The starting design is a 69-residue minibinder that lays two helices against its target, a winged helix-turn-helix transcriptional regulator from Haliscomenobacter sp.

Target sequence: MKKNEKNICAVTHAMSIIGGKWKIVVISNLVNKGTLRYKELERAIPEVTPKMLVKVLKELEEEKLIVRTVFAEVPPRVEYSITPLGLSLNNLILEINKWGEYHLASRSEKPLTAERKTCLS

Starting design: SLAEVNADIRVVSDYYASLQRELRAVQNDGSMDGGDKRKEIAFLRRKLRHYKRMLNRLYRRKRALEAAQ

From the binder's first helix, D8, V11, V12 and Y15 line up along the target's helical residues P84, L87 and S88, with Y15 also reaching target V31. From the second, F43 and K47 meet target N32, K47 through a hydrogen bond, while H50 lies against the target's loop at G34. Binder Y51 hydrogen-bonds to the backbone of target V31 and touches that residue, I82 and L87. Further along, binder M54 rests on target I82 and P84, and binder L58 on P84.

Binding has not been measured, and every structure and effect described here is a computed prediction. Each round makes one mutation in the current lead, which at first is the starting design.

## Round 1: V11I

The predicted effect of V11I on binding points neither up nor down. Valine touches target L87 and S88, and isoleucine keeps both while extending to P84. The extra carbon appears to fit without adding anything useful, and the lead retains valine.

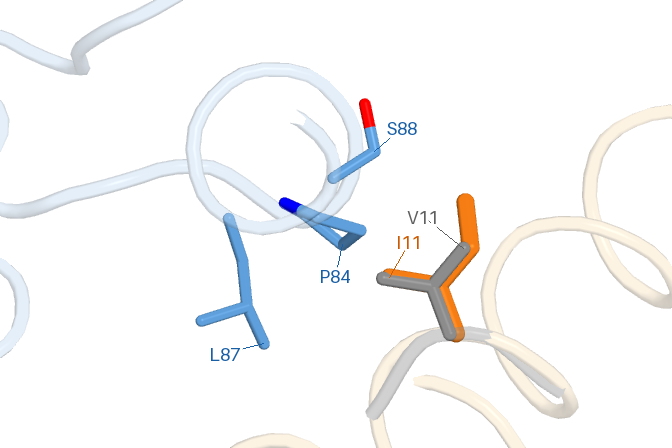
V11I beside target P84, L87 and S88, with the old side chain gray, the new one orange and target residues blue. These views use one predicted model apiece and draw its polar contacts as dashes; the discussion ignores those that don't recur across predictions.

## Round 2: D8P

D8P, in the binder's first helix, has a roughly neutral influence on modelled binding. Proline rests against target P84 as aspartate does, which suggests that this contact needs no negative charge. Although proline often disrupts helices, no penalty is evident here. The mutation is not kept.

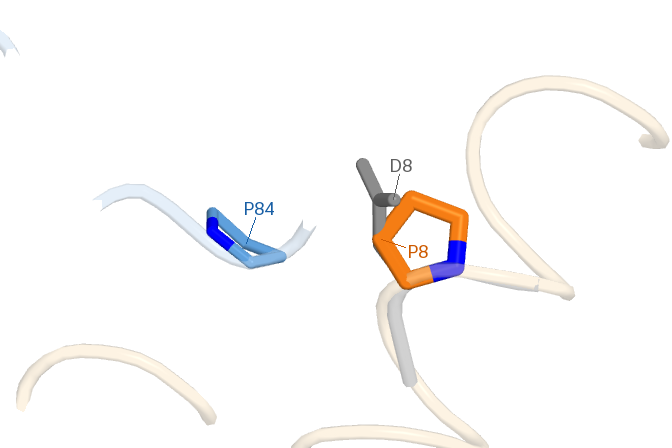
D8P shown with target P84.

## Round 3: H50Q

When the binder is changed by H50Q, predicted binding is impaired. Histidine lies against target G34, whereas glutamine only grazes L30, V31 and G34. Glycine leaves the backbone exposed, and a flat ring probably covers it better than a flexible amide side chain can. Histidine stays.

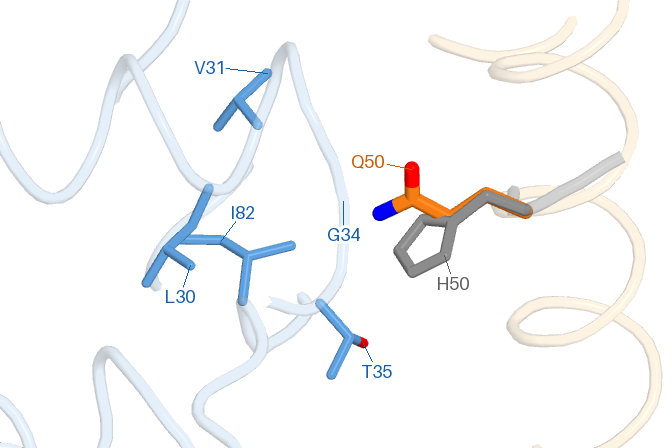
H50Q with target L30, V31, G34, T35 and I82.

## Round 4: Y51H

Following Y51H, the complex is predicted to be far less stable. Tyrosine bonds to the backbone of target V31 while touching V31, I82 and L87, but the histidine variant cannot be placed reliably. Its shorter, more polar ring may be unable to span both the hydrophobic surface and the backbone partner. The lead is unchanged.

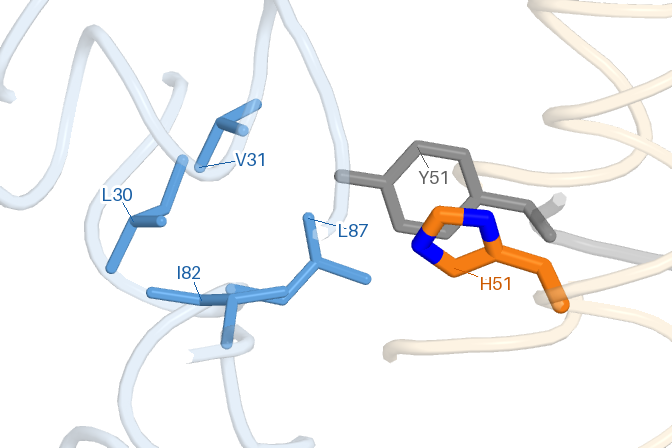
Y51H among target L30, V31, I82 and L87.

## Round 5: Y15F

Once Y15F is introduced, the design is expected to bind neither more tightly nor more weakly. Phenylalanine preserves tyrosine's contacts with target V31 and L87. The hydroxyl therefore seems dispensable, with the ring supplying what these nonpolar residues need. With no gain, the lead keeps tyrosine.

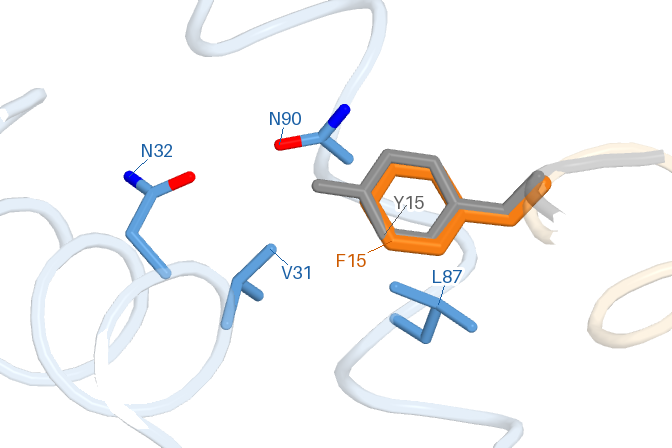
Y15F near target V31, N32, L87 and N90.

## Round 6: V11Y

V11Y sharply lowers predicted affinity. Valine touches target L87 and S88, but tyrosine retains only S88. Since isoleucine is tolerated here, the likely limit is size: a large ring cannot settle against L87 as a compact aliphatic group does. The mutation is dropped.

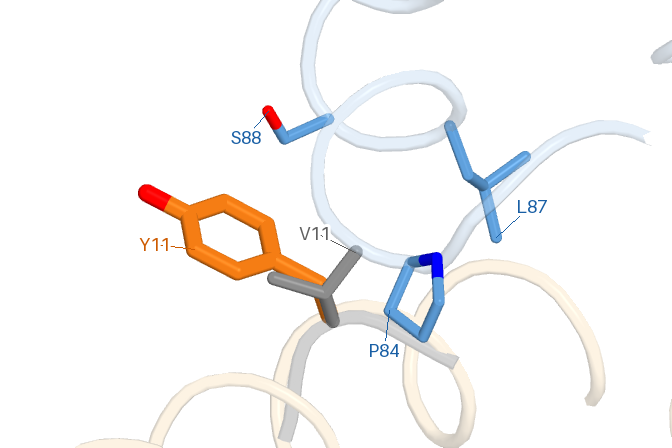
V11Y alongside target P84, L87 and S88.

## Round 7: M54R

For M54R, the direction of predicted binding is steeply downward. Methionine covers target I82 and P84. Arginine still touches I82 and gains a hydrogen bond to its backbone, but leaves P84. Elsewhere, binder F43 loses target N32, Y51 loses I82 and L58 loses P84. A long, charged side chain on this nonpolar patch seems to unsettle the second helix by more than the new bond repays, so methionine remains.

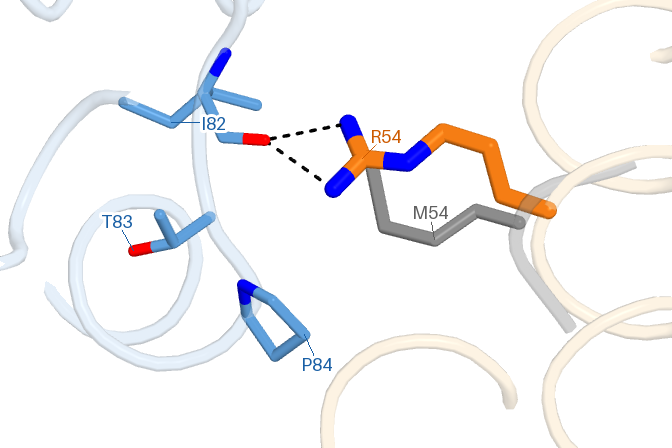
M54R with target I82, T83 and P84.

## Round 8: Y51D

Y51D, within the binding region, strongly disfavors modelled binding. Where tyrosine bridges the target's V31 backbone and nearby hydrophobic side chains, the aspartate variant has no dependable position on the target. Aspartate is presumably too short for that role, and its charge would be costly to bury beside target L87. It is not adopted.

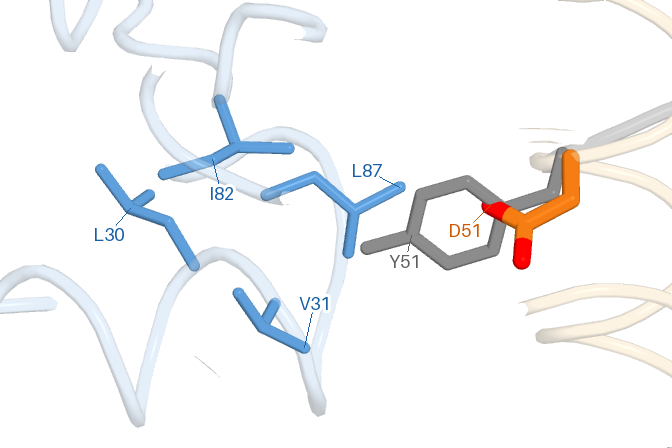
Y51D, laid onto the earlier design's pose, with target L30, V31, I82 and L87.

## Round 9: V12A

Changing the binder by V12A has almost no net effect on predicted binding. Valine touches target P84 and L87, while alanine merely brushes L87. Losing so much contact at so little cost suggests that valine contributes only modestly. The lead nevertheless keeps it, as alanine offers no advantage.

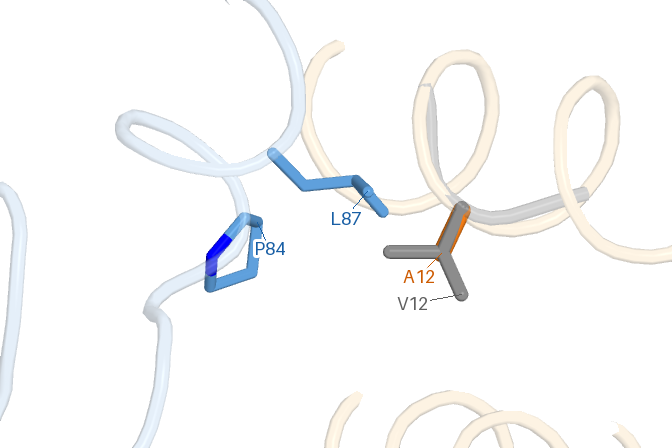
V12A next to target P84 and L87.

## Round 10: L58F

After L58F, the modelled complex is about equally stable. Phenylalanine takes over leucine's contact with target P84, and binder V11 now reaches P84 too. However, binder Y51 loses target I82, and M54 loses both I82 and P84. The larger side chain appears to redistribute the packing without improving it, and leucine stays.

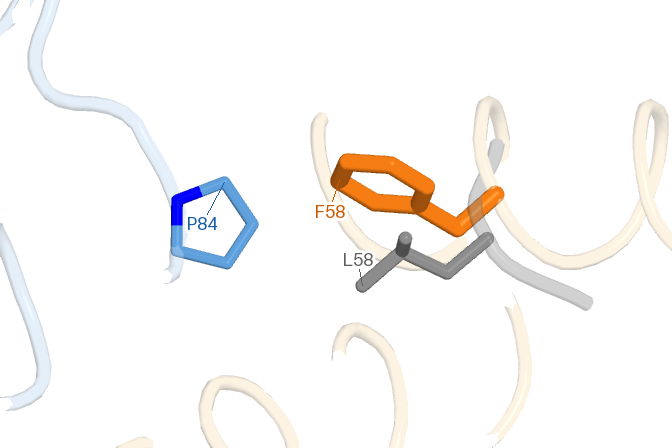
L58F shown against target P84.

## Round 11: Y51I

With Y51I in place, the design becomes a much weaker binder in the prediction. Isoleucine touches target L87 but gives up tyrosine's contacts with V31 and I82, including the backbone hydrogen bond. Binder V11 also comes away from L87. Hydrophobic character alone seems insufficient without tyrosine's reach and hydroxyl, and the lead is unchanged.

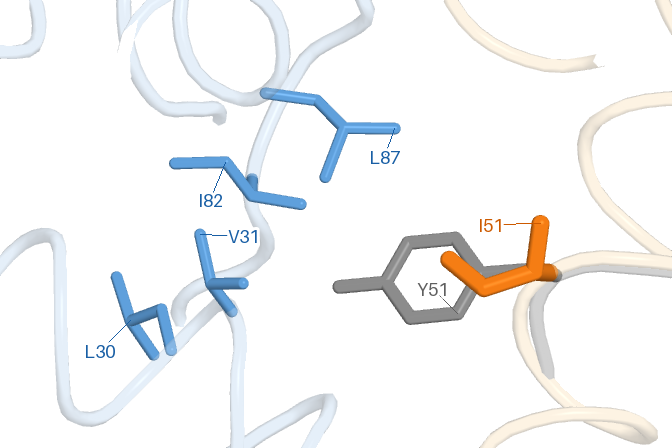
Y51I among target L30, V31, I82 and L87.

## Round 12: D8T

D8T greatly lowers computed affinity. Aspartate touches target P84, whereas the threonine variant finds no well-defined binding arrangement. Loss of charge or poor helix formation is an unconvincing cause, given that proline is tolerated. Threonine's branching near the backbone might matter, but the contacts do not explain the result. Aspartate stays.

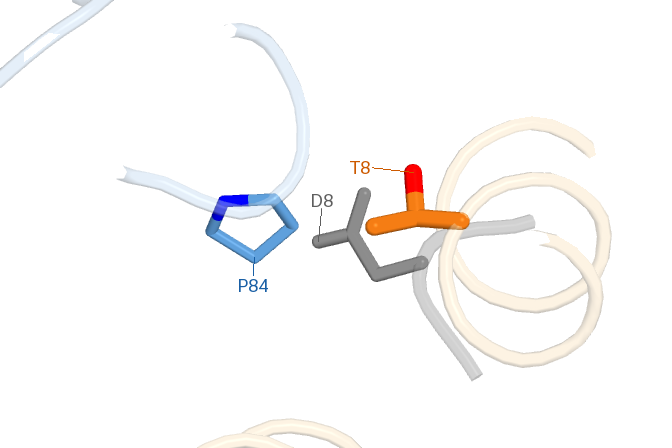
D8T beside target P84.

## Round 13: Y15M

Predicted binding moves downward with Y15M. Methionine holds on to target L87 but loses tyrosine's contact with V31, and binder Y51 loses target I82. Read alongside Y15F, this suggests that a broad aromatic ring spans V31 and L87 better than a narrow, flexible chain. The mutation is set aside.

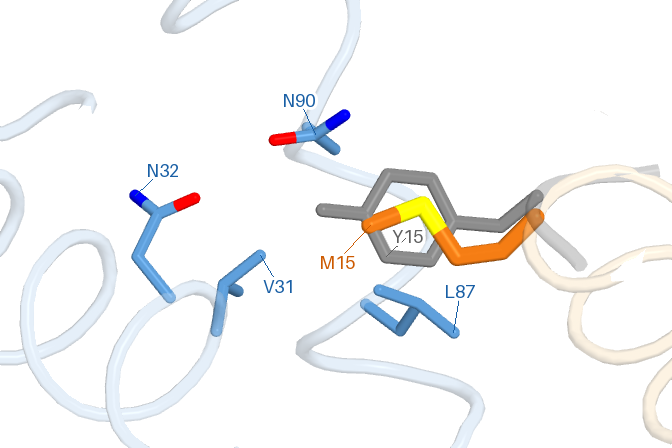
Y15M near target V31, N32, L87 and N90.

## Round 14: Y51L

Y51L at the interface heavily disfavors predicted binding. Tyrosine's hydrogen bond to target V31 is no longer possible, and the variant's placement is uncertain. Leucine suits helices and nonpolar surfaces, yet fares poorly like histidine, aspartate and isoleucine. All probably lack the combination of a long aromatic body and a hydrogen-bonding tip, so tyrosine is retained.

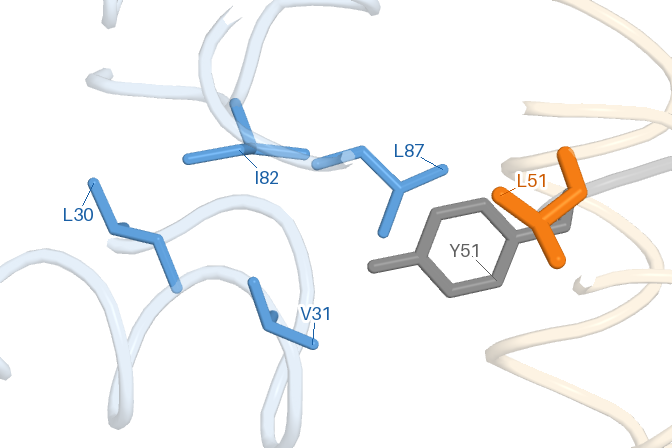
Y51L with target L30, V31, I82 and L87.

## Round 15: D8N

The change D8N leaves expected binding essentially as it was. Asparagine closely matches aspartate in shape and makes the same contact with target P84. As with proline, the charge appears unnecessary, though the threonine result shows that not every small residue will serve. The lead keeps aspartate.

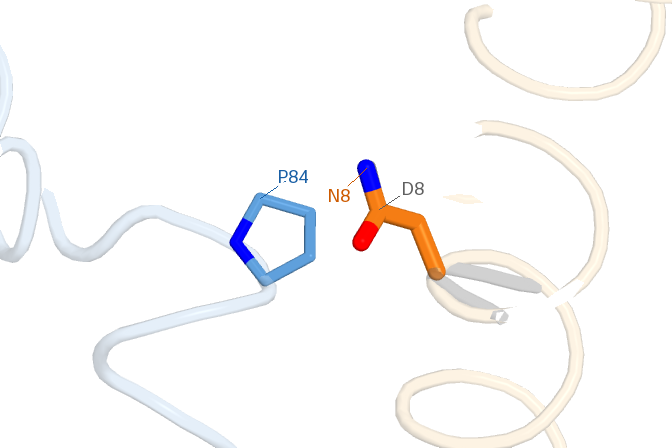
D8N shown with target P84.

## Round 16: F43E

Following F43E, the complex is predicted to be more stable. Phenylalanine lies against target N32, while glutamate has no lasting contact with the target, so the contacts do not account for the gain. Glutamate may suit a polar, exposed edge better, or steady the second helix by pairing with nearby binder R46 or K47. This variant becomes the current lead.

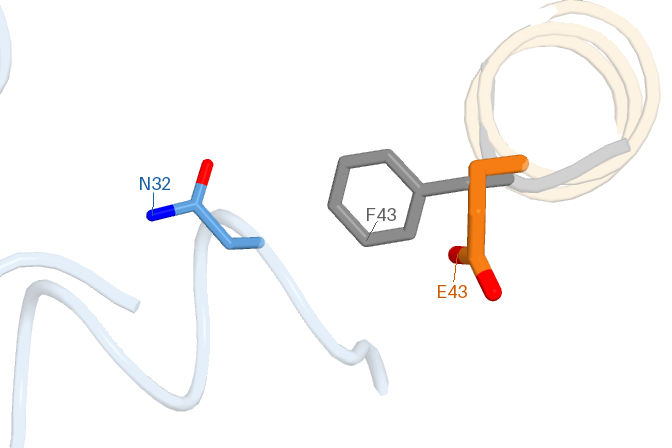
F43E beside target N32.

## Round 17: H50Y

Once H50Y is added to the lead carrying F43E, the design becomes a tighter binder in the prediction. Tyrosine preserves histidine's contact with target G34 and adds a hydrogen bond to T35. Consistent with the glutamine result, a ring seems to suit the glycine surface, and the longer side chain reaches a polar partner in the same loop. The mutation is carried forward.

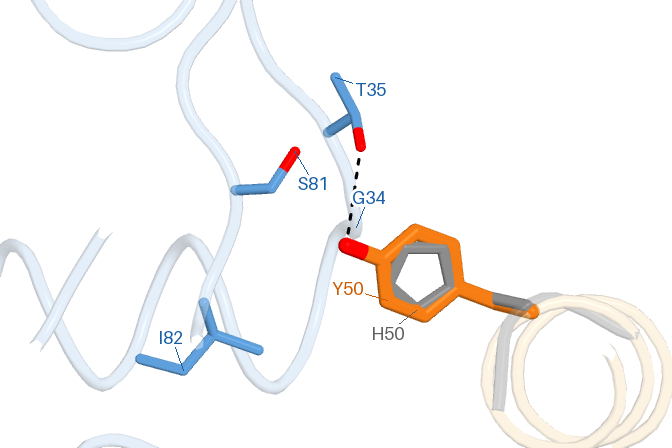
H50Y with target G34, T35, S81 and I82.

## Round 18: V12F

V12F markedly lowers the current lead's predicted affinity. Phenylalanine keeps valine's contacts with target P84 and L87 and adds T83. Binder V11 also gains target P84, but binder M54 loses it. Because alanine is tolerated here, crowding is the likely problem, with the ring disturbing how the helices sit around P84. Valine stays.

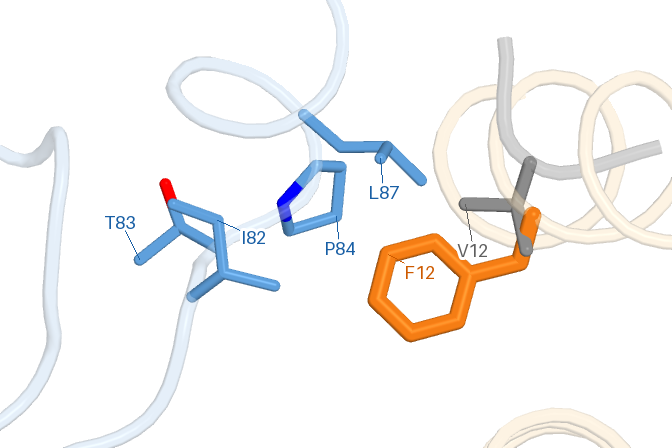
V12F among target I82, T83, P84 and L87.

## The resulting design

The best design overall carries F43E and H50Y. It is predicted to bind far better than the starting design, and its interface is modelled with confidence.

Final design: SLAEVNADIRVVSDYYASLQRELRAVQNDGSMDGGDKRKEIAELRRKLRYYKRMLNRLYRRKRALEAAQ

The first helix keeps its original contacts. In the second, binder R46 now hydrogen-bonds to the backbone of target K33, alongside the bonds from K47 to target N32, Y50 to T35 and Y51 to the V31 backbone. Binder Y51 and M54 still touch target L87 and P84 respectively, but neither rests on I82.

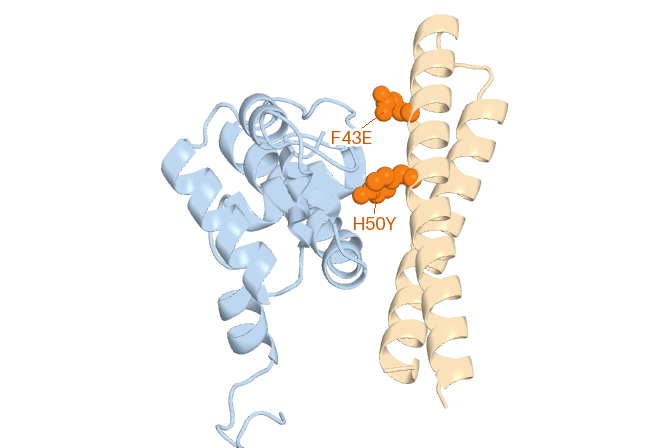
The whole final complex, with the target pale blue, the binder pale orange and the side chains that differ from the start as orange spheres.

## What this target wants from a binder

The predictions favor a closely fitted nonpolar face over target V31, P84 and L87, bordered by hydrogen bonds to the stretch from V31 to T35. Binder Y51 appears to be the anchor, since every replacement tried is far worse. They also favor an aromatic ring at binder position 15, methionine over arginine at 54, and tyrosine at 50, where it covers target G34 and reaches T35. Binder R46 and K47 supply polar contacts, although neither is tested by mutation.

Compact side chains are preferred at binder positions 11 (valine or isoleucine) and 12 (valine or alanine). Position 58 accepts leucine or phenylalanine, and position 8 accepts aspartate, asparagine or proline. At 43, glutamate is favored over phenylalanine despite making no steady target contact.

The predictions argue against replacing binder Y51, and against large rings at 11 or 12, arginine at 54, threonine at 8, methionine at 15 and glutamine at 50. An added contact appears worthwhile only when the surrounding interface can accommodate it.